The target is protein-glutamate methylesterase/protein-glutamine glutaminase from Actinomycetota: MVPKCRGRAAGAVTVLTVDDQDVFRTALRELIAATPGFEQAGEAASGAEAIERAAELEPDVVLLDVRMPGMDGIETARRLNRLARPPLVVLISLDPTAAPTTECGAATFVTKQELSTARLHAIWTAHDGGGRPS

The starting binder is a nanobody, numbered sequentially rather than by an antibody scheme: QVQLVESGGGLVQAGGSLRLSCAASGSSLGFNFMGWYRQAPGKQRELVAAILNEELTSYADSVKGRFTISRDNAKNTVYLQMNSLKPGDTAVYYCNLEEGYYGRKKDYWGQGTQVTVSS

Backbone model:
Amino acid sequence: MVPKCRGRAAGAVTVLTVDDQDVFRTALRELIAATPGFEQAGEAASGAEAIERAAELEPDVVLLDVRMPGMDGIETARRLNRLARPPLVVLISLDPTAAPTTECGAATFVTKQELSTARLHAIWTAHDGGGRPS
Amino acid sequence: QVQLVESGGGLVQAGGSLRLSCAASGSSLGFNFMGWYRQAPGKQRELVAAILNEELTSYADSVKGRFTISRDNAKNTVYLQMNSLKPGDTAVYYCNLEEGYYGRKKDYWGQGTQVTVSS
């Protein structure tokens, strides 16, 4: 009835964080460390680096800043979704108007002001629960 | 433009406390990350603490457990409570406001306030 694969392995949810601002990457590192069941897989300071890191690390989640110099988060999300093992992409921004208006493959958009340990859990639970057979 | 006004610096003995304040004002204030950097004589400016909200904070390892950053969003004011001060905390403390959301990163800096910790 139910396939052998019942979802994720019991290990922690791995997160790649992508933001061009050092101070925010440090804050995200601390947030993830404080979030039970989550762990940092790595960091990236640009869209190009994010794609390379995601291919290498195969994170479960990518927290991806929308507004970055060069390749922005919208284009980065599109490319992440072409990977062999696409991560759950969560777009983030200080600016609530940065939410994408066209499809880019991101699962959701969250303002940086709304980020919290509870919100990370809620986002993952919605993805994981929605992706499992019931 | 954004203006940052720091206050609360001064001379204090080791083991003492100070509370720094930084009020941001200006017609173009967006959503932002505010914080404190410091620069001791002969050293590079380093991050002390920064905050967006109570769950999104950053602290230098050397101040964790002794310093607490907080923010009043209604006033665009950030506070740094500095406890258990050590002579090594002596520096000019600069308020910083970062806006990275309008196509480019913008940093705003205060003029700095001196903190001196004596033995």

Every structure and outcome here comes from computational prediction, and none has been confirmed by experiment.

Does F31K+F33I leave the binder's predicted hold on the target better or worse than at the start?

Far worse. In the binder's CDR1, Phe31 rests against target Pro96 and Gln113, while Phe33 covers target Val23, Phe24 and Ala27. With lysine and isoleucine there, the binder can no longer be placed reliably. Lost nonpolar contact is a plausible cause, but neither swap can be blamed alone. The starting design stays.

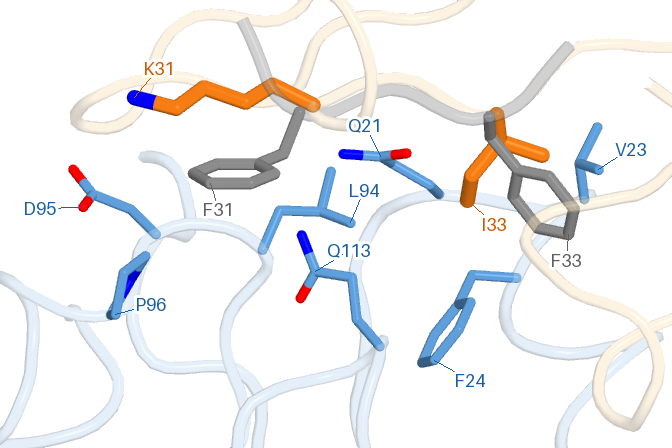
F31K+F33I is shown with old side chains in gray, new ones in orange and target residues in blue, including Val23, Phe24, Pro96 and Gln113. Only one of the repeated predictions is pictured each time, with dashes for its possible hydrogen bonds; the text goes by what most predictions agree on, which may be fewer bonds.

Does the E55N variant show enhanced predicted affinity over the starting design?

No, the two are comparable. Binder Glu55, in CDR2, lies against target Ser116 and hydrogen-bonds to the backbone of target Thr117. Asparagine keeps the Ser116 contact and loses the bond, which suggests that the bond adds little in this setting. Glu55 stays.

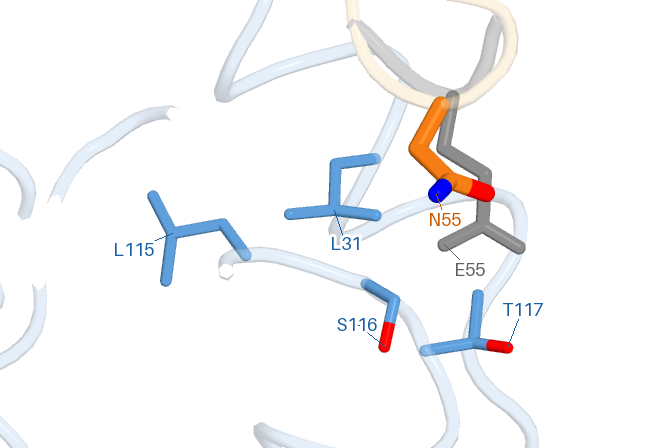
E55N is shown with target Leu31, Leu115, Ser116 and Thr117.

Is the F31N+Y102G variant predicted to bind more tightly or more loosely than the starting design?

More tightly. Binder Asn31 gives up the ring's contacts with target Pro96 and Gln113 and bonds to Gln113 through its own backbone. In CDR3, position 102 only grazes target Asp95 before and after. Elsewhere, binder Asn53 gains a hydrogen bond to the target's Leu115 backbone, and binder Leu56 reaches target Leu28. Shedding bulk may let the loops settle more closely. Both swaps are carried forward.

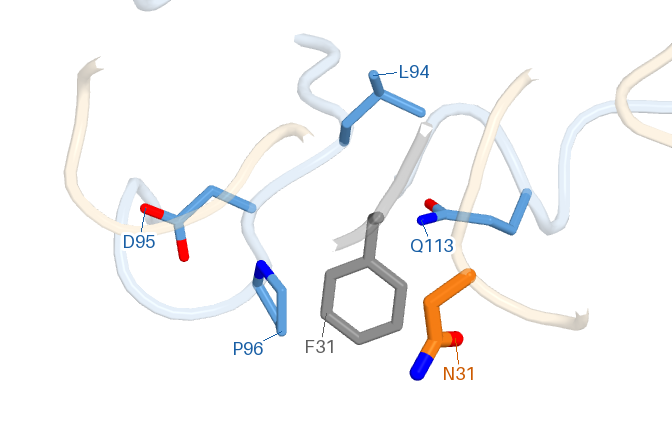
F31N is shown with target Leu94, Asp95, Pro96 and Gln113.

Is it true that F33L would impair predicted recognition of the target?

No, recognition is predicted to improve. Leucine at binder position 33 meets target Val23 and Phe24, just as phenylalanine does. Binder Leu56 trades target Phe24 for Lys112, and binder Tyr101 gains contact with target Leu94 and a hydrogen bond to its backbone. A smaller nonpolar side chain seems to cover this patch while letting other residues adjust. Leu33 is kept.

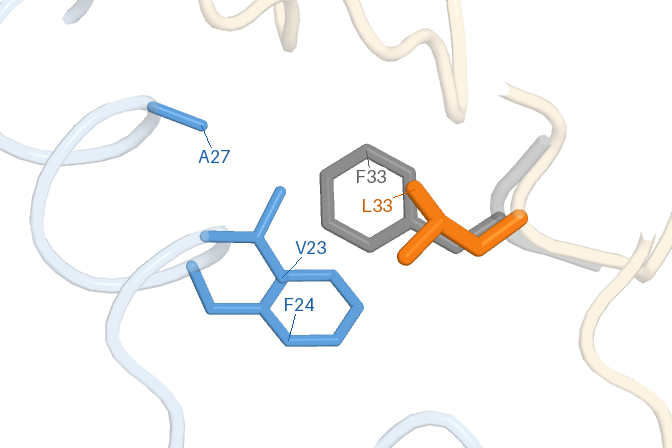
F33L is shown with target Val23, Phe24 and Ala27.

Does L56I+T57L give better predicted affinity than the best design so far?

No, far poorer. Binder Leu56 nestles among target Ala27, Leu28, Leu31 and Lys112, whereas isoleucine meets only Leu31 and Leu115. Binder position 57 remains peripheral. The bonds from binder Asn53 and Tyr101 to the target backbone at Leu115 and Leu94 also disappear. Isoleucine branches nearer the backbone and may fit this site poorly, though the trial does not separate the swaps. Both are dropped.

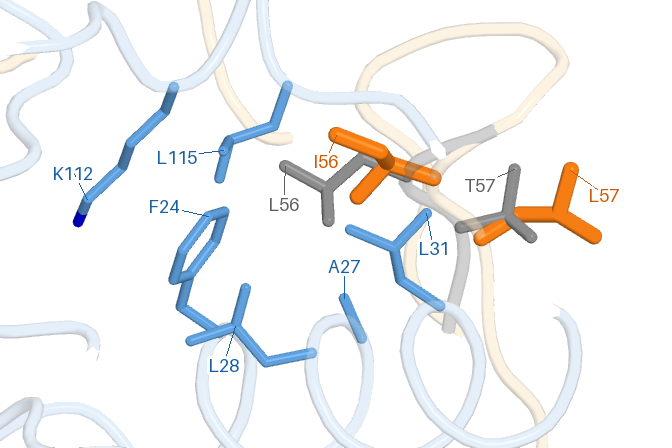
L56I+T57L is shown with target Phe24, Ala27, Leu28, Leu31, Lys112 and Leu115.

If you try G100E in the binder, what do you anticipate for predicted binding?

An improvement. Gly100 in CDR3 has no stable target contact, but glutamate lies along target Leu94 and Asp95. Binder Ser58 gains a bond to the target's Val23 backbone and binder Glu98 reaches Leu94, although some other contacts lapse. The added contact apparently outweighs any repulsion from the similarly charged Asp95. Glu100 is kept.

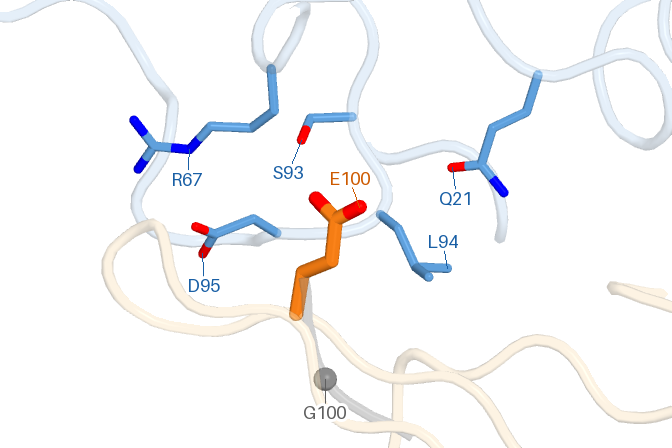
G100E is shown with target Gln21, Arg67, Leu94 and Asp95.

Does S58A+E98Y leave modelled binding better or worse than in the best design so far?

Better. Binder Ala58 loses serine's bond to the target's Val23 backbone and sits against target Thr26 and Ala27. Binder Tyr98 preserves glutamate's hydrogen bond to target Gln21 and its contact with Leu94, while also leaning on Gln21 and Phe24. Binder Glu100 now bonds to Gln21 too, and binder Lys105 to the target's Arg67 backbone. A ring with a polar tip plausibly suits this mixed surface, but the credit belongs to the pair, and both are kept.

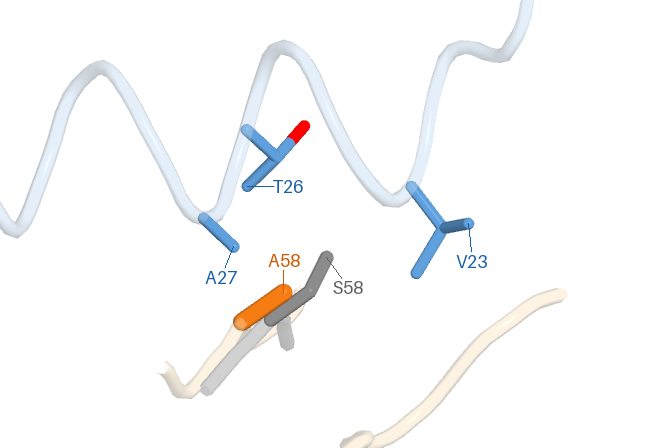
S58A is shown with target Val23, Thr26 and Ala27.

Is it true that L52E+E100K would impair modelled recognition of the target?

Yes, severely. Binder Leu52 lies against target Leu94, Lys112 and Gln113, and binder Glu100 bonds to target Gln21. After the swaps, no dependable binding arrangement emerges, so there are no new contacts to read. Opposite charges nearby on the target, Lys112 and Asp95, are evidently not enough to accommodate the pair. Burying a charge at position 52 is one possible cost. Neither swap is kept.

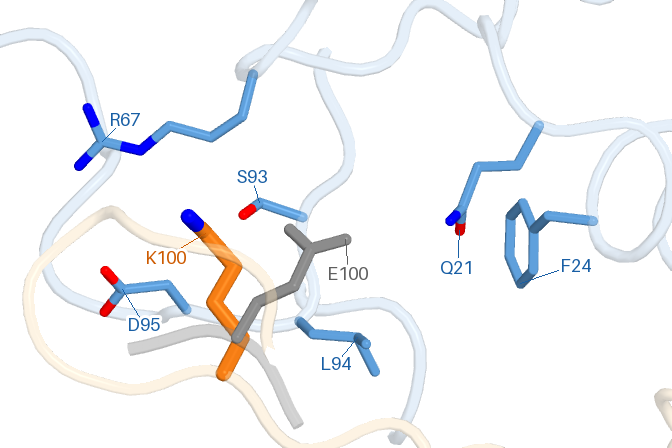
E100K is shown with target Gln21, Arg67, Leu94 and Asp95.

Does A58Y+Y101R give better computed affinity than the best design so far?

No, poorer. At binder position 58, tyrosine keeps target Thr26 but exchanges Ala27 for Val23. Binder Tyr101 rests on target Pro96 and Thr97, whereas arginine merely brushes Asp95. Aromatic rings often stack well on proline, so that loss may matter, as may the added bulk at 58. Both swaps are dropped.

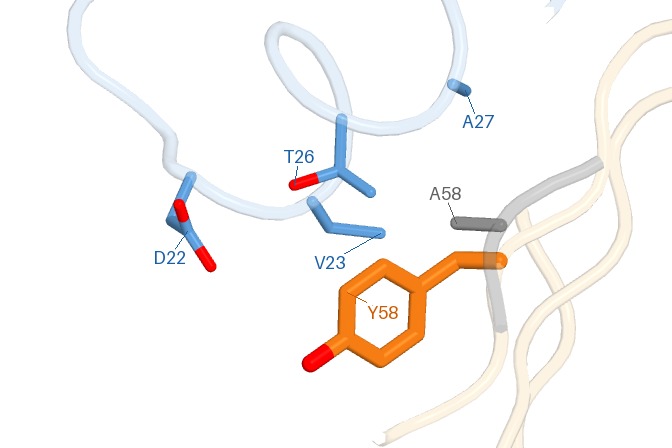
A58Y is shown with target Asp22, Val23, Thr26 and Ala27.

Would you expect the L52P+G103L variant to bind more tightly or more loosely than the best design so far?

Far more loosely, by prediction. Binder Pro52 only skims target Leu94, Lys112 and Gln113, where leucine makes firm contact. Binder Leu103 loses glycine's backbone hydrogen bond to target Asp95, and binder Glu100 lets go of target Gln21. Adding proline and removing glycine both restrict the backbone, so either loop may be distorted. Neither swap is kept.

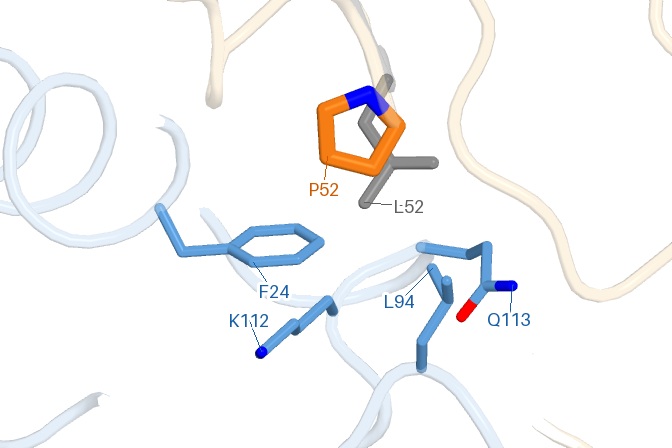
L52P is shown with target Phe24, Leu94, Lys112 and Gln113.

Is it true that T57I would impair computed recognition of the target?

No, it holds steady. Threonine and isoleucine at binder position 57 both make only glancing contact with target Ala27 and Glu30, so the extra nonpolar surface probably has little to cover. Thr57 stays.

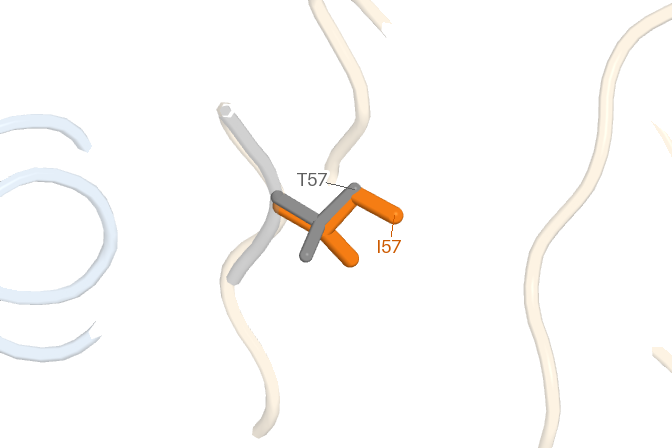
T57I is shown with no target residue near enough to be drawn.

Does T57V give better predicted affinity than the best design so far?

No, about equal. Valine resembles threonine in shape but lacks its hydroxyl, and it too remains at the fringe of target Ala27 and Glu30. The hydroxyl therefore seems unimportant to the interface. The binder retains Thr57.

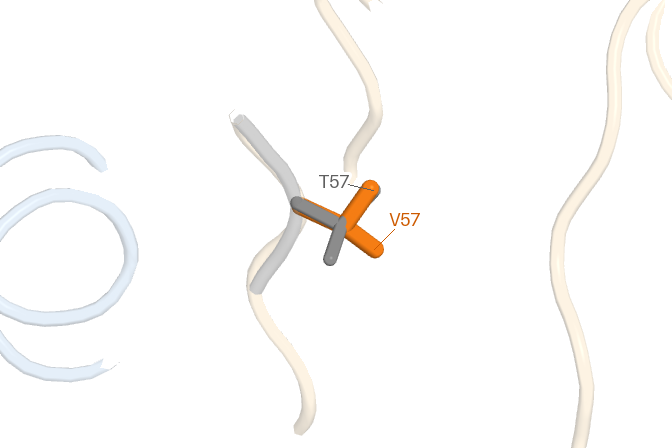
T57V is shown without target residues, as none lies close enough.

If you try L52V+E54P, what do you anticipate for modelled binding?

An improvement. Binder Val52 holds target Lys112 and Gln113 but no longer reaches Leu94, and binder position 54 has no lasting target contact before or after. Binder Asn53 gains a bond to the target's Lys112 backbone, while binder Glu55 and Asn31 gain contact with target Thr117 and Pro96, respectively. The bonds from binder Asn31 to target Gln113 and binder Lys105 to target Arg67 are lost. Proline may steady the CDR2 turn, or valine may let it approach more closely. Both are carried forward.

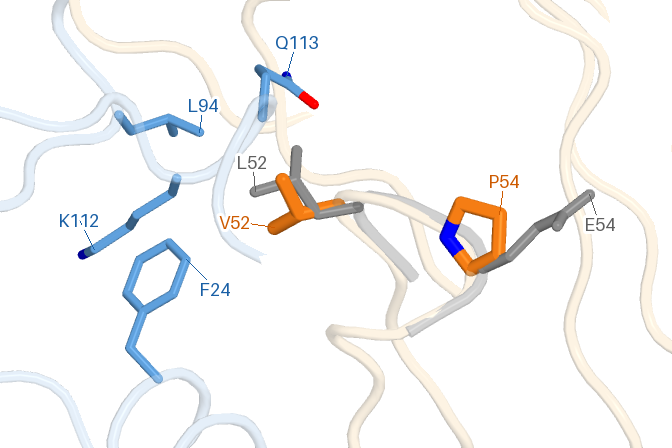
L52V+E54P is shown with target Phe24, Leu94, Lys112 and Gln113.

Does T57I+Y98L leave predicted binding better or worse than in the best design so far?

Neither; it looks about equal. Binder position 57 stays at the margin. Binder Leu98 loses tyrosine's hydrogen bond and contact with target Gln21 but still meets Phe24 and Leu94. Since T57I alone makes little difference in an earlier trial, nonpolar contact may be the main job of position 98. Neither swap is adopted.

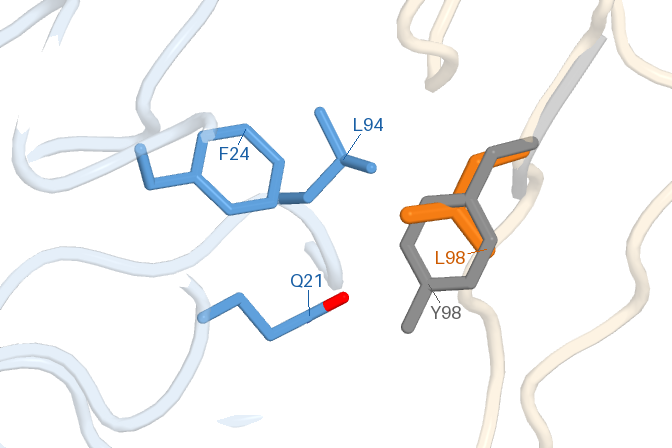
Y98L is shown with target Gln21, Phe24 and Leu94.

Does the L56F variant show enhanced computed affinity over the best design so far?

No, it is comparable. Binder Phe56 keeps leucine's contacts with target Ala27, Leu28, Leu31 and Lys112 and adds Phe24 and Leu115, while binder Glu55 stops resting against target Thr117. The site has room for a ring, but leucine may already fill it well enough. Leu56 stays.

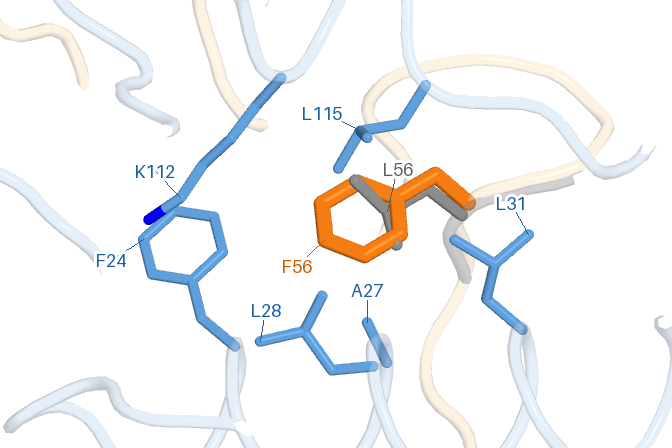
L56F is shown with target Phe24, Ala27, Leu28, Leu31, Lys112 and Leu115.

Is the G30S+N53D variant predicted to bind more tightly or more loosely than the best design so far?

More loosely. Binder Asn53 hydrogen-bonds to the target backbone at Lys112, Gln113 and Leu115, whereas aspartate only grazes Gln113. Binder position 30 loses an already faint contact with Gln113. Asparagine can donate hydrogen bonds to backbone carbonyls and charged aspartate cannot, a likely explanation, although G30S may contribute. Both swaps are dropped.

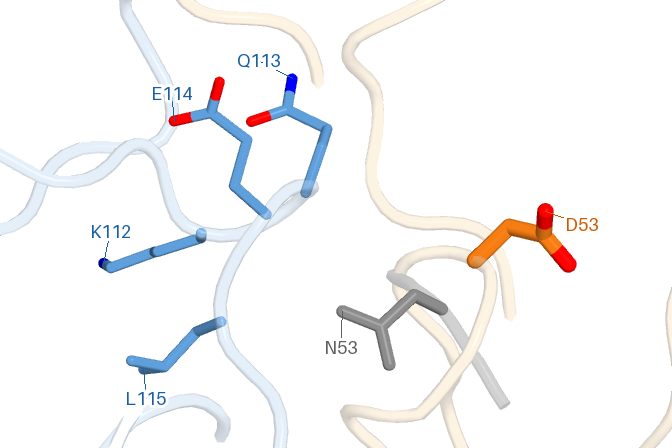
N53D is shown with target Lys112, Gln113, Glu114 and Leu115.

Is it true that N53F+E55G would impair predicted recognition of the target?

Yes, it would. Binder Phe53 cannot make asparagine's bonds to the target backbone and just brushes target Gln113. Binder Gly55 loses glutamate's hold on target Ser116 and Thr117, and binder Leu56 slips from target Leu28. The result again suggests that polar contacts along this stretch matter, without isolating either swap. Neither is kept.

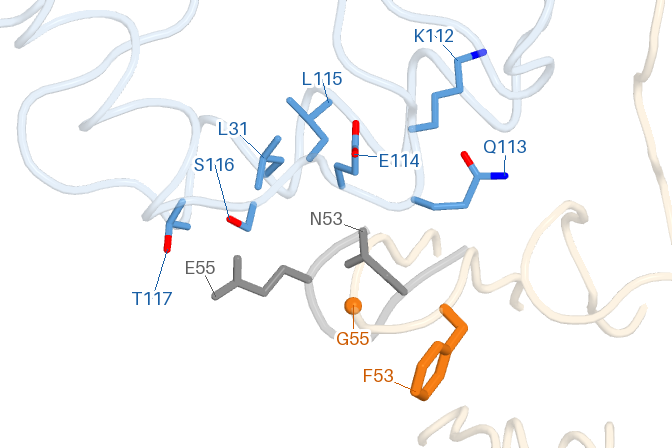
N53F+E55G is shown with target Leu31 and the stretch from Lys112 to Thr117.

If you try G102K, what do you anticipate for computed binding?

Essentially no change. Binder Gly102 bonds to target Asp95 and Thr97 through its own backbone, and lysine preserves those bonds while adding contact with Thr97. The backbone seems to do the work here, so Gly102 stays.

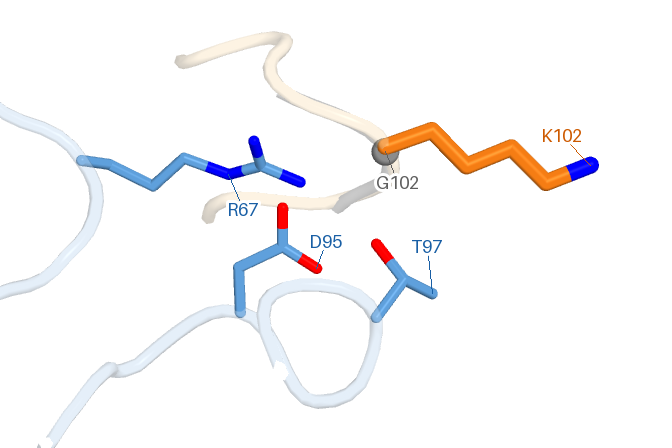
G102K is shown with target Arg67, Asp95 and Thr97.

The best design overall carries F31N+F33L+L52V+E54P+S58A+E98Y+G100E+Y102G. Its interface is confidently modelled, and it is predicted to bind far better than the start.

Its sequence is: QVQLVESGGGLVQAGGSLRLSCAASGSSLGNNLMGWYRQAPGKQRELVAAIVNPELTAYADSVKGRFTISRDNAKNTVYLQMNSLKPGDTAVYYCNLYEEYGGRKKDYWGQGTQVTVSS

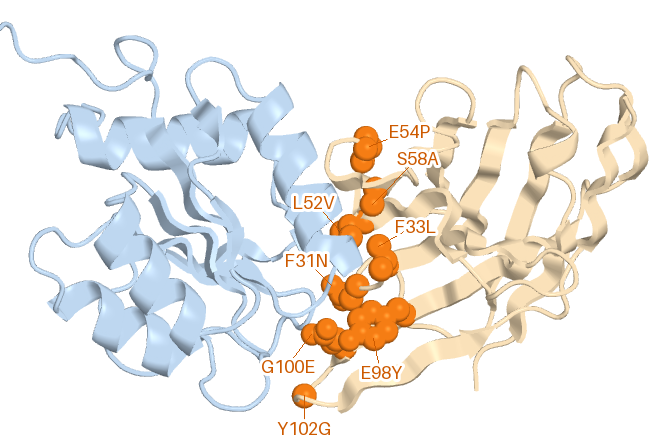
The whole final complex is shown with the target in pale blue, the binder in pale orange and the side chains that differ from the start as orange spheres.

Against this target, the predictions favor well-fitted nonpolar side chains along the helical surface from Val23 to Leu31. On the binder, that means leucine over phenylalanine at 33, leucine or phenylalanine at 56, and a small residue at 58, where the evidence comes only from paired swaps. Binder framework residues complete this face, with Leu47 against target Val23 and Lys64 in a salt bridge with target Glu30.

Along the target's Lys112 to Thr117 stretch, the predictions favor an aliphatic residue at binder position 52, best as valine together with Pro54, and asparagine at 53 to bond with the target backbone. Around target Gln21 and Leu94 to Thr97, they favor tyrosine or leucine at binder position 98, glutamate at 100, tyrosine at 101, and a backbone at 102 and 103 that can bond to target Asp95.

The predictions disfavor combinations that put charge or proline at binder position 52, replace Asn53, Tyr101 or Gly103, put lysine at 31 or 100, or bring isoleucine to 33 or 56, though each warning rests on paired swaps. They also show little reward for added contact alone, as at 56 and 102, so fit and preserved backbone hydrogen bonds appear to count for more than bulk.